# Side-chain swaps in a nanobody against an Ilumatobacter WXG100 protein

The target is a WXG100 family type VII secretion target from Ilumatobacter, and the sequence used may be just one domain of it. Its binding site lies on helices, where nonpolar side chains sit among polar and charged ones. The binder is a nanobody (VHH) of 126 residues.

Target sequence: MSGTHAVTPDELASLGGTLKAQIEAVNTIITSVDNPLGSIAWTGPAKEKFTQEWSGNFKSALVKLNEAFEVAGTDCERRAEGARIALG

Starting nanobody: EVQLVESGGGLVQPGGSLRLSCAASGRTSLLKDMAWFRQAPGQEREFVAGIRLSDGSTLYADSVRGRFTNSRDNSKNTLYLQMNSLRAEDTAVYYCAADIVSGPPIGTGDIFYYYWGQGTLVTVSS

Folding the sequences together gives this model.
Amino acid sequence: MSGTHAVTPDELASLGGTLKAQIEAVNTIITSVDNPLGSIAWTGPAKEKFTQEWSGNFKSALVKLNEAFEVAGTDCERRAEGARIALG
Amino acid sequence: EVQLVESGGGLVQPGGSLRLSCAASGRTSLLKDMAWFRQAPGQEREFVAGIRLSDGSTLYADSVRGRFTNSRDNSKNTLYLQMNSLRAEDTAVYYCAADIVSGPPIGTGDIFYYYWGQGTLVTVSS
Repeated sequence: MSGTHAVTPDELASLGGTLKAQIEAVNTIITSVDNPLGSIAWTGPAKEKFTQEWSGNFKSALVKLNEAFEVAGTDCERRAEGARIALG
Repeated sequence: EVQLVESGGGLVQPGGSLRLSCAASGRTSLLKDMAWFRQAPGQEREFVAGIRLSDGSTLYADSVRGRFTNSRDNSKNTLYLQMNSLRAEDTAVYYCAADIVSGPPIGTGDIFYYYWGQGTLVTVSS
């Protein structure tokens, strides 16, 4: 790390792509719960409580994580393009 | 962040038509499904129409099939609901909703949609 060369534009773009690729992994986590929750024959107060905690807490956190991945990945791509323009 | 803003609500006579718009802004590349819901006074929010953004496929509640048409303009990130042959029972606040995941089929429960607009009122009255 110390004393290494500056990151290249291609390395920044690759990191950006890797960050954005995490979005689909997180989406898979979300669907793995959303899909059964929408299809199983489960009713009553325990189901309502679980659904509220899932949708209000867990899914909300996962959506926010994906927003962060999108922001960070886009920033990496923008920085890579800027470095290419500067021939750096 | 995704923001959804509805417009186009108003007062219309039975048998009339109205077109609702939902403008999406922000991180819209994350969105997979969008939908319209409605809520009449004293009623639970109910699904009206949904659209899958990847292929444009649509799903309609039975109460609106044949009268309402869901469509979109991806270049403007805008979802439309064309409402024809309006009835008094269609009076409600209409909400635009969106989510970052898709499952087969398009989700009809409000719990499956993370992002919500503020709503636009449609009143069908003589």

Numbering runs sequentially along each chain, with no antibody numbering scheme. All structures were computed, and whether a swap raised or lowered binding was a prediction that no experiment checked.

In the starting model, the nanobody's CDR3 made most of the contacts. Its Ile100 lay against target Ile30, Val63 and Asn66, with a backbone hydrogen bond to Asn27, while its Val101 covered target Asn27, Ile30 and Thr31. Binder Phe112 rested on target Asp34 and Gly38 and hydrogen-bonded through its backbone to Lys59. Binder Tyr114 and Tyr115 both leaned on target Val63.

From CDR1, Leu30 met target Ile23, Glu67 and Glu70, while Arg27 and Lys32 formed salt bridges with target Glu70 and Glu24, respectively. Each mutant below was made from the working design, meaning the best one up to that point, and compared with it.

## Pro104→Gln

With Pro104→Gln in CDR3, the mutant ranked higher than the starting nanobody. The proline had made no consistent contact with the target, whereas the glutamine grazed target Asn35.

So light a touch hardly explains the gain. Replacing proline also frees the backbone and restores an amide NH, which may have let the loop settle more comfortably. Gln104 was carried forward.

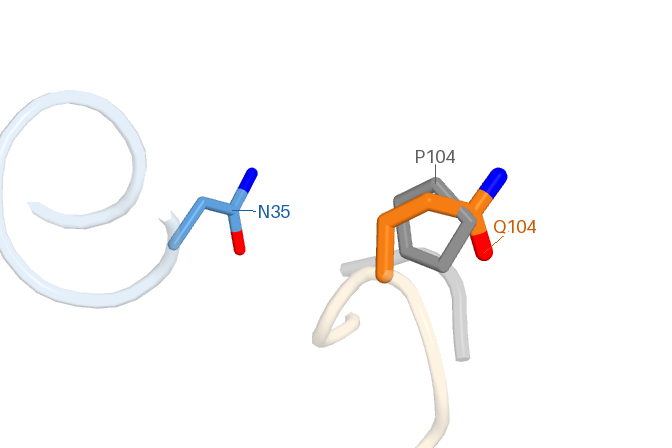
Pro104→Gln near target Asn35, with the old side chain in gray, the new one in orange and the target's residues in blue. Here and below, any dashes link polar atoms that lie close in one sampled model; only those that persist from model to model count as bonds in the text.

## Tyr114→Val

The modelled interface deteriorated when CDR3 received Tyr114→Val. Tyrosine had hydrogen-bonded to target Ser60 and lain against Ser60 and Val63. Valine kept Val63 and met Lys59, but no longer engaged Ser60.

Elsewhere, binder Ile111 lost a contact that it made with target Leu37 in the working design, and binder Tyr115 came off Val63. This suggests that the large ring also helped position its neighbours. Tyr114 stayed.

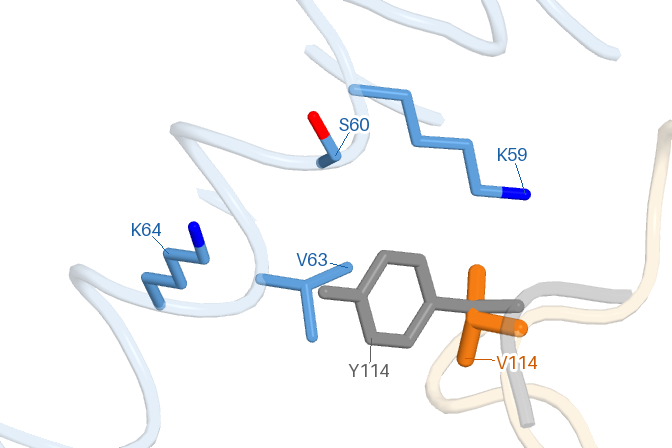
Tyr114→Val beside target Lys59, Ser60, Val63 and Lys64.

## Tyr114→Arg

Tyr114→Arg ranked far lower. The mutant could not be placed reliably on the target, so there were no new contacts to compare with tyrosine's hold on Ser60 and Val63.

Arginine is long and can donate hydrogen bonds, but it replaces an aromatic ring with a flexible, charged chain. A positive charge near target Lys59 and Lys64 was plausibly an added burden. The swap was dropped.

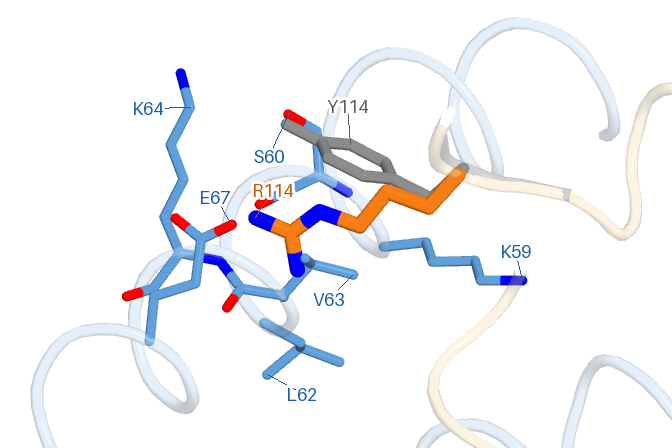
Tyr114→Arg laid onto the earlier design's pose, with target Lys59, Ser60, Leu62, Val63, Lys64 and Glu67.

## Ile100→Val

Shortening a CDR3 side chain with Ile100→Val was expected to hurt binding badly, and it left no dependable model of the complex. Isoleucine had reached target Ile30, Val63 and Asn66 while its backbone bonded to Asn27.

Valine has the same backbone groups and is only one carbon smaller. The likely lesson was that this largely nonpolar spot needed the full reach of isoleucine, which was retained.

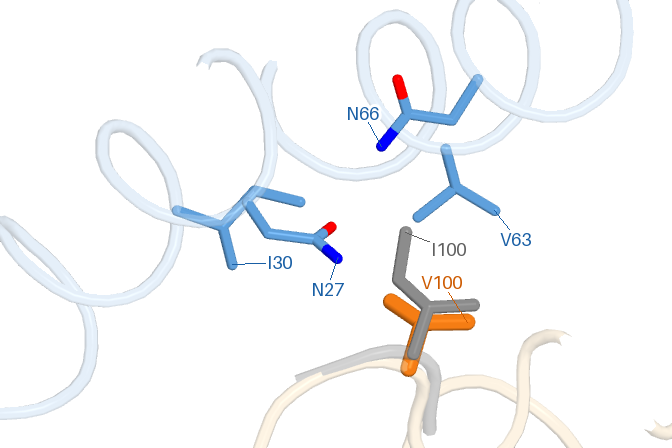
Ile100→Val among target Asn27, Ile30, Val63 and Asn66.

## Asp99→Glu

Asp99→Glu, also in CDR3, ranked lower. Both acids formed a salt bridge with target Lys59, and both sat close to the like charge of target Asp34.

The difference appeared next door, where binder Ile100 lost its contacts with target Ile30 and Asn66. Fitting a longer acid into the same salt bridge may have nudged the loop and unseated that neighbour. The working design kept Asp99.

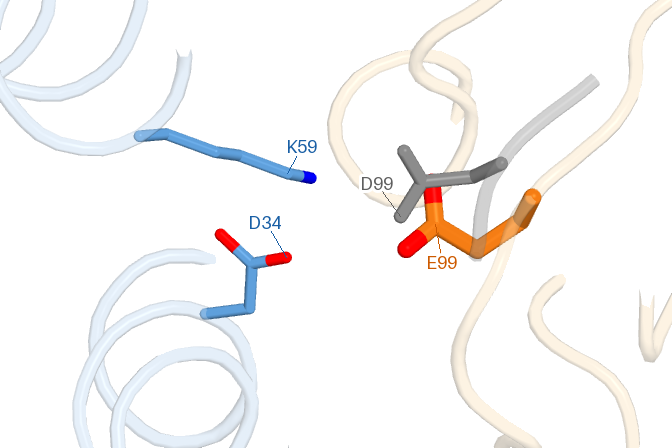
Asp99→Glu with target Asp34 and Lys59.

## Ser102→Thr

The CDR3 swap Ser102→Thr made the modelled interface deteriorate. Serine had only brushed target Thr31, and threonine made similarly faint contact with Thr31 and Asn35.

Further along the loop, binder Ile111 lost target Leu37. Threonine's branched side chain restricts the backbone more than serine does, so a change in loop shape was a possible cause, though the local contacts did not explain the result. Ser102 remained.

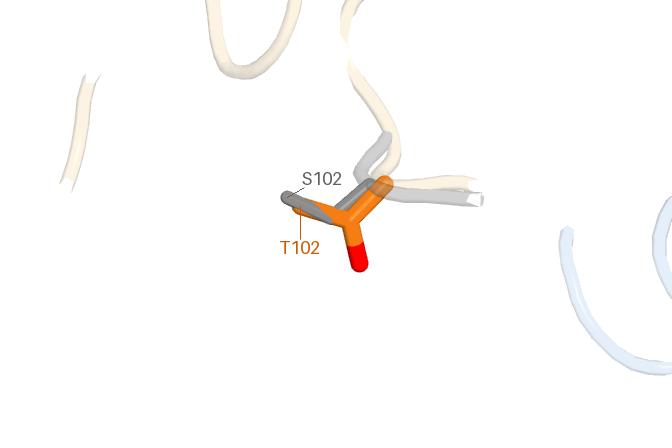
Ser102→Thr, with no target residue close enough to be drawn.

## Leu30→Val and Tyr114→Phe

Pairing Leu30→Val in CDR1 with Tyr114→Phe in CDR3 gave a mutant that ranked far lower, with its position on the target unresolved.

Valine shortened a side chain that had spanned target Ile23, Glu67 and Glu70. Phenylalanine kept the ring at binder position 114 but lacked the hydroxyl for bonding to target Ser60. Either loss could have mattered, and the pair could not show which did. Neither was kept.

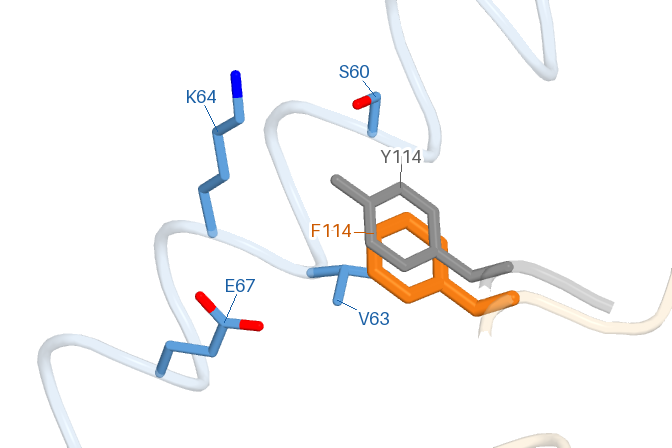
Tyr114→Phe near target Ser60, Val63, Lys64 and Glu67.

## Ile111→Val and Tyr115→Phe

Together, the CDR3 swaps Ile111→Val and Tyr115→Phe were expected to hurt binding severely. No trustworthy arrangement of the complex emerged.

Binder Ile111 had lain against target Leu37 and Thr51, while Tyr115 had covered target Val63 and hydrogen-bonded to Glu67. The mutant gave up some nonpolar bulk and a hydroxyl at once, so the blame could not be assigned. The working design was unchanged.

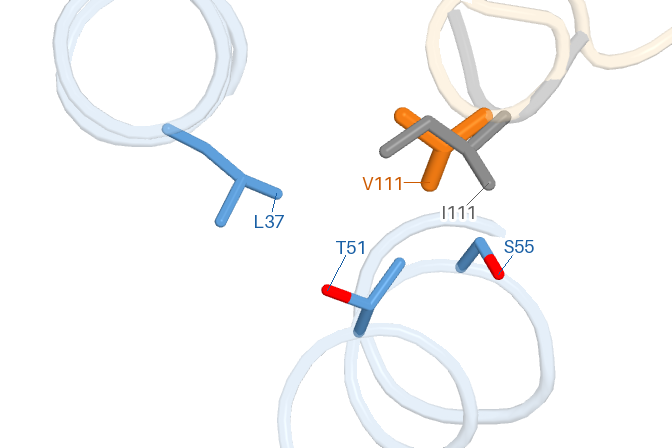
Ile111→Val with target Leu37, Thr51 and Ser55.

## Ser29→Arg

Ser29→Arg in CDR1 ranked about level with the working design. Serine had just skimmed target Glu70. Arginine formed a salt bridge with it and a hydrogen bond to target Thr74, but also came near the positive charge of target Lys20.

The attraction and repulsion may have cancelled. Exposed polar contacts also compete with water, so they often add less than a model's appearance suggests. Ser29 stayed.

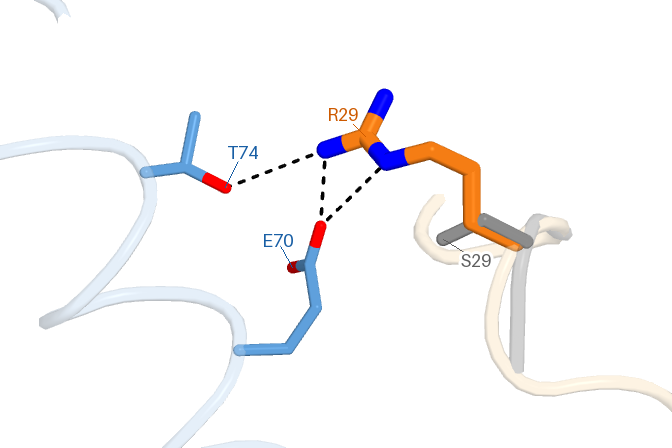
Ser29→Arg beside target Glu70 and Thr74.

## Lys32→Gln and Tyr115→Leu

A much lower ranking followed the combination of Lys32→Gln in CDR1 and Tyr115→Leu in CDR3, and the models offered no credible placement.

Neutral glutamine could not reproduce lysine's salt bridge with target Glu24. Leucine had neither the ring that had rested on target Val63 nor the hydroxyl for Glu67. Their separate effects remained unknown, and both swaps were discarded.

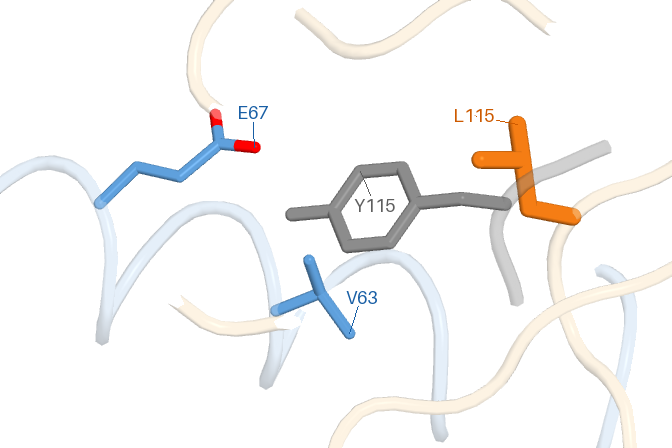
Tyr115→Leu near target Val63 and Glu67.

## Tyr114→Asp

Tyr114→Asp was expected to do serious harm to binding, and this mutant too had no reliable position on the target.

Aspartate is short and charged, a poor substitute for a ring lying over target Ser60 and Val63. The nearby target lysines evidently did not rescue it. Since both charges had now fared badly, losing tyrosine's shape and surface seemed more important than the sign of the charge. Tyr114 was retained.

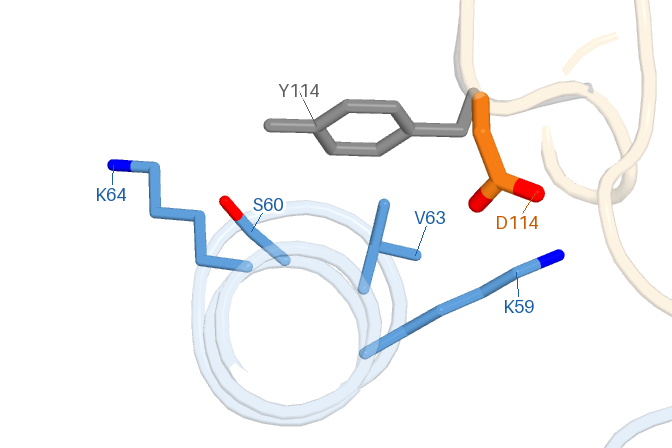
Tyr114→Asp laid onto the earlier design's pose, with target Lys59, Ser60, Val63 and Lys64.

## Gly103→Leu and Ile111→Val

The modelled interface improved with Gly103→Leu and Ile111→Val, both in CDR3. Glycine had been in marginal contact with target Asn35, whereas leucine settled against target Asp34. At binder position 111, valine kept target Thr51 but gave up Leu37.

Leucine's added surface offered a plausible gain, since even an acidic residue has carbon atoms to lean on. Still, neither swap was tested alone, so the credit belonged to the pair. The result did show that Val111 was acceptable in this setting. Both were carried forward.

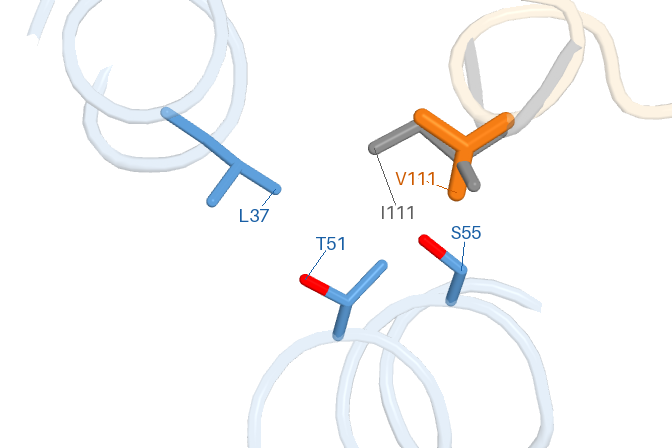
Ile111→Val, made here alongside Gly103→Leu, with target Leu37, Thr51 and Ser55.

## Arg27→Leu

Arg27→Leu in CDR1 was expected to help binding. Arginine had lain against target Glu70 and Val71 and formed a salt bridge with Glu70. Leucine gave up that bridge, kept Val71 and gained contact with Glu67.

A compact nonpolar side chain probably suited Val71 and the carbon stem of Glu67, without the cost of stripping water from a charge. Leu27 joined the working design.

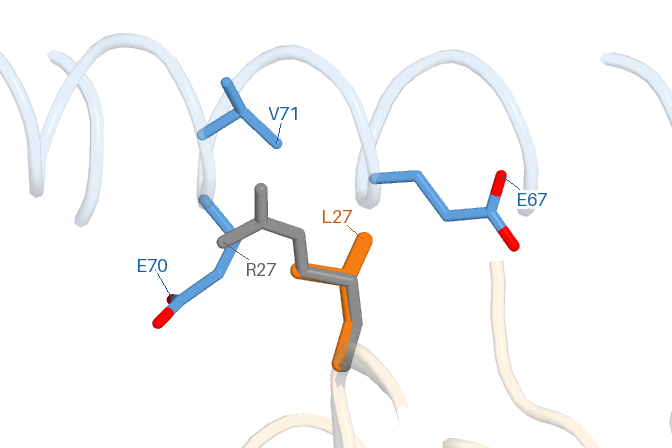
Arg27→Leu against target Glu67, Glu70 and Val71.

## Ser29→Ala

The ranking was essentially unchanged by Ser29→Ala. In the working design, the serine by now hydrogen-bonded to target Glu70, while alanine made only glancing contact with it.

That bond apparently contributed little. Together with the arginine result, this marked binder position 29 as tolerant. With no gain on offer, serine was kept.

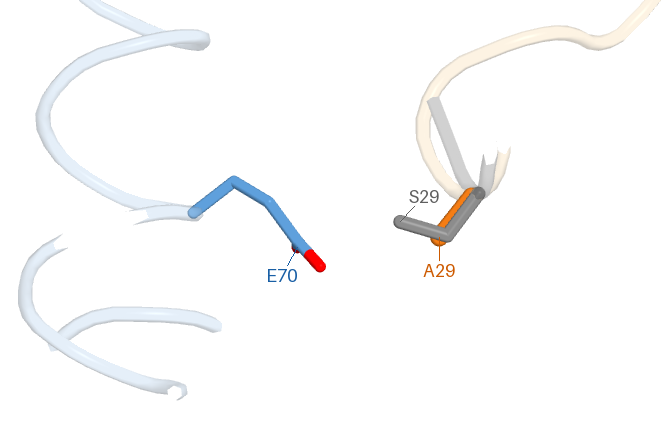
Ser29→Ala next to target Glu70.

## Tyr114→Leu

With Tyr114→Leu, the modelled interface deteriorated sharply. Like valine, leucine contacted target Lys59 and Val63 but lost both the hydrogen bond and the close fit to Ser60.

Nonpolar bulk alone therefore seemed insufficient. The contacts did not explain why leucine suffered a larger drop than valine, although the two were tested in different working designs. The swap was not adopted.

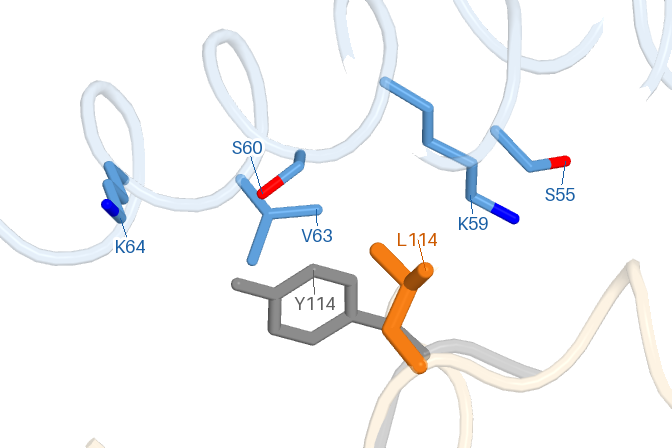
Tyr114→Leu with target Ser55, Lys59, Ser60, Val63 and Lys64.

## Tyr115→Trp

Tyr115→Trp left the modelled interface about as good as before. Tryptophan still covered target Val63 but lost the hydrogen bond to Glu67, and binder Ile100 slipped off target Ile30.

The larger ring may have made up for those losses. This suggested that the bond to Glu67 was not essential, at least with a large aromatic residue in place. Tyr115 stayed.

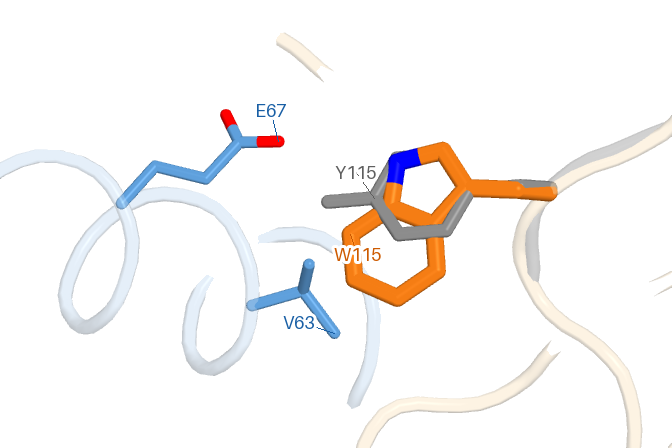
Tyr115→Trp beside target Val63 and Glu67.

## The best design

The best design carried Arg27→Leu, Gly103→Leu, Pro104→Gln and Ile111→Val. It ranked far higher than the starting nanobody, and its interface was predicted with confidence. In that model, binder Gln104 made a backbone hydrogen bond to target Asn35, and binder Phe112 also reached target Leu37.

Final nanobody: EVQLVESGGGLVQPGGSLRLSCAASGLTSLLKDMAWFRQAPGQEREFVAGIRLSDGSTLYADSVRGRFTNSRDNSKNTLYLQMNSLRAEDTAVYYCAADIVSLQPIGTGDVFYYYWGQGTLVTVSS

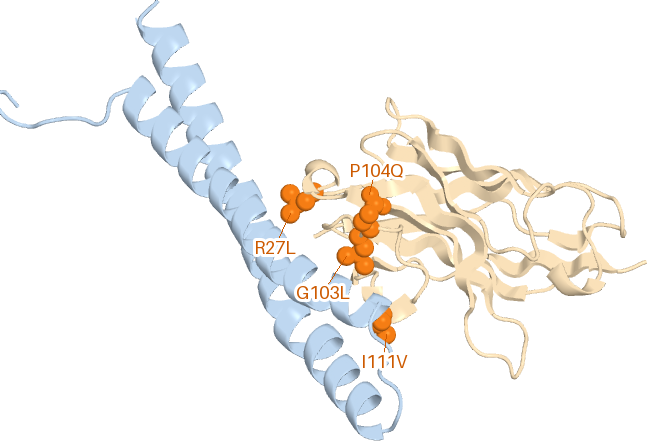
The whole final complex, with the target in pale blue, the binder in pale orange and the side chains that differ from the start as orange spheres.

## What this target wants from a binder

The predictions favored a closely fitted CDR3 around target Ile30, Ser60 and Val63. The clearest preferences were isoleucine at binder position 100 and tyrosine at 114, where valine, leucine, arginine and aspartate all ranked lower. Position 115 accepted either tyrosine or tryptophan, and position 99 preferred the shorter acid opposite target Lys59. Binder Val101 and Phe112 contributed contacts but were never varied.

Around that core, the models favored leucine at binder position 27 against target Val71, glutamine over proline at 104, and Leu103 paired with Val111. Position 29 was forgiving. Binder Leu30 and Lys32 were changed only in pairs that ranked far lower, so keeping them was the cautious choice.

The predictions argued against shortening Ile100, replacing Tyr114, or enlarging Asp99 or Ser102, however conservative the swap looked. They also gave no reason to chase salt bridges with target Glu70, since adding one made no clear difference and trading one for a leucine ranked higher.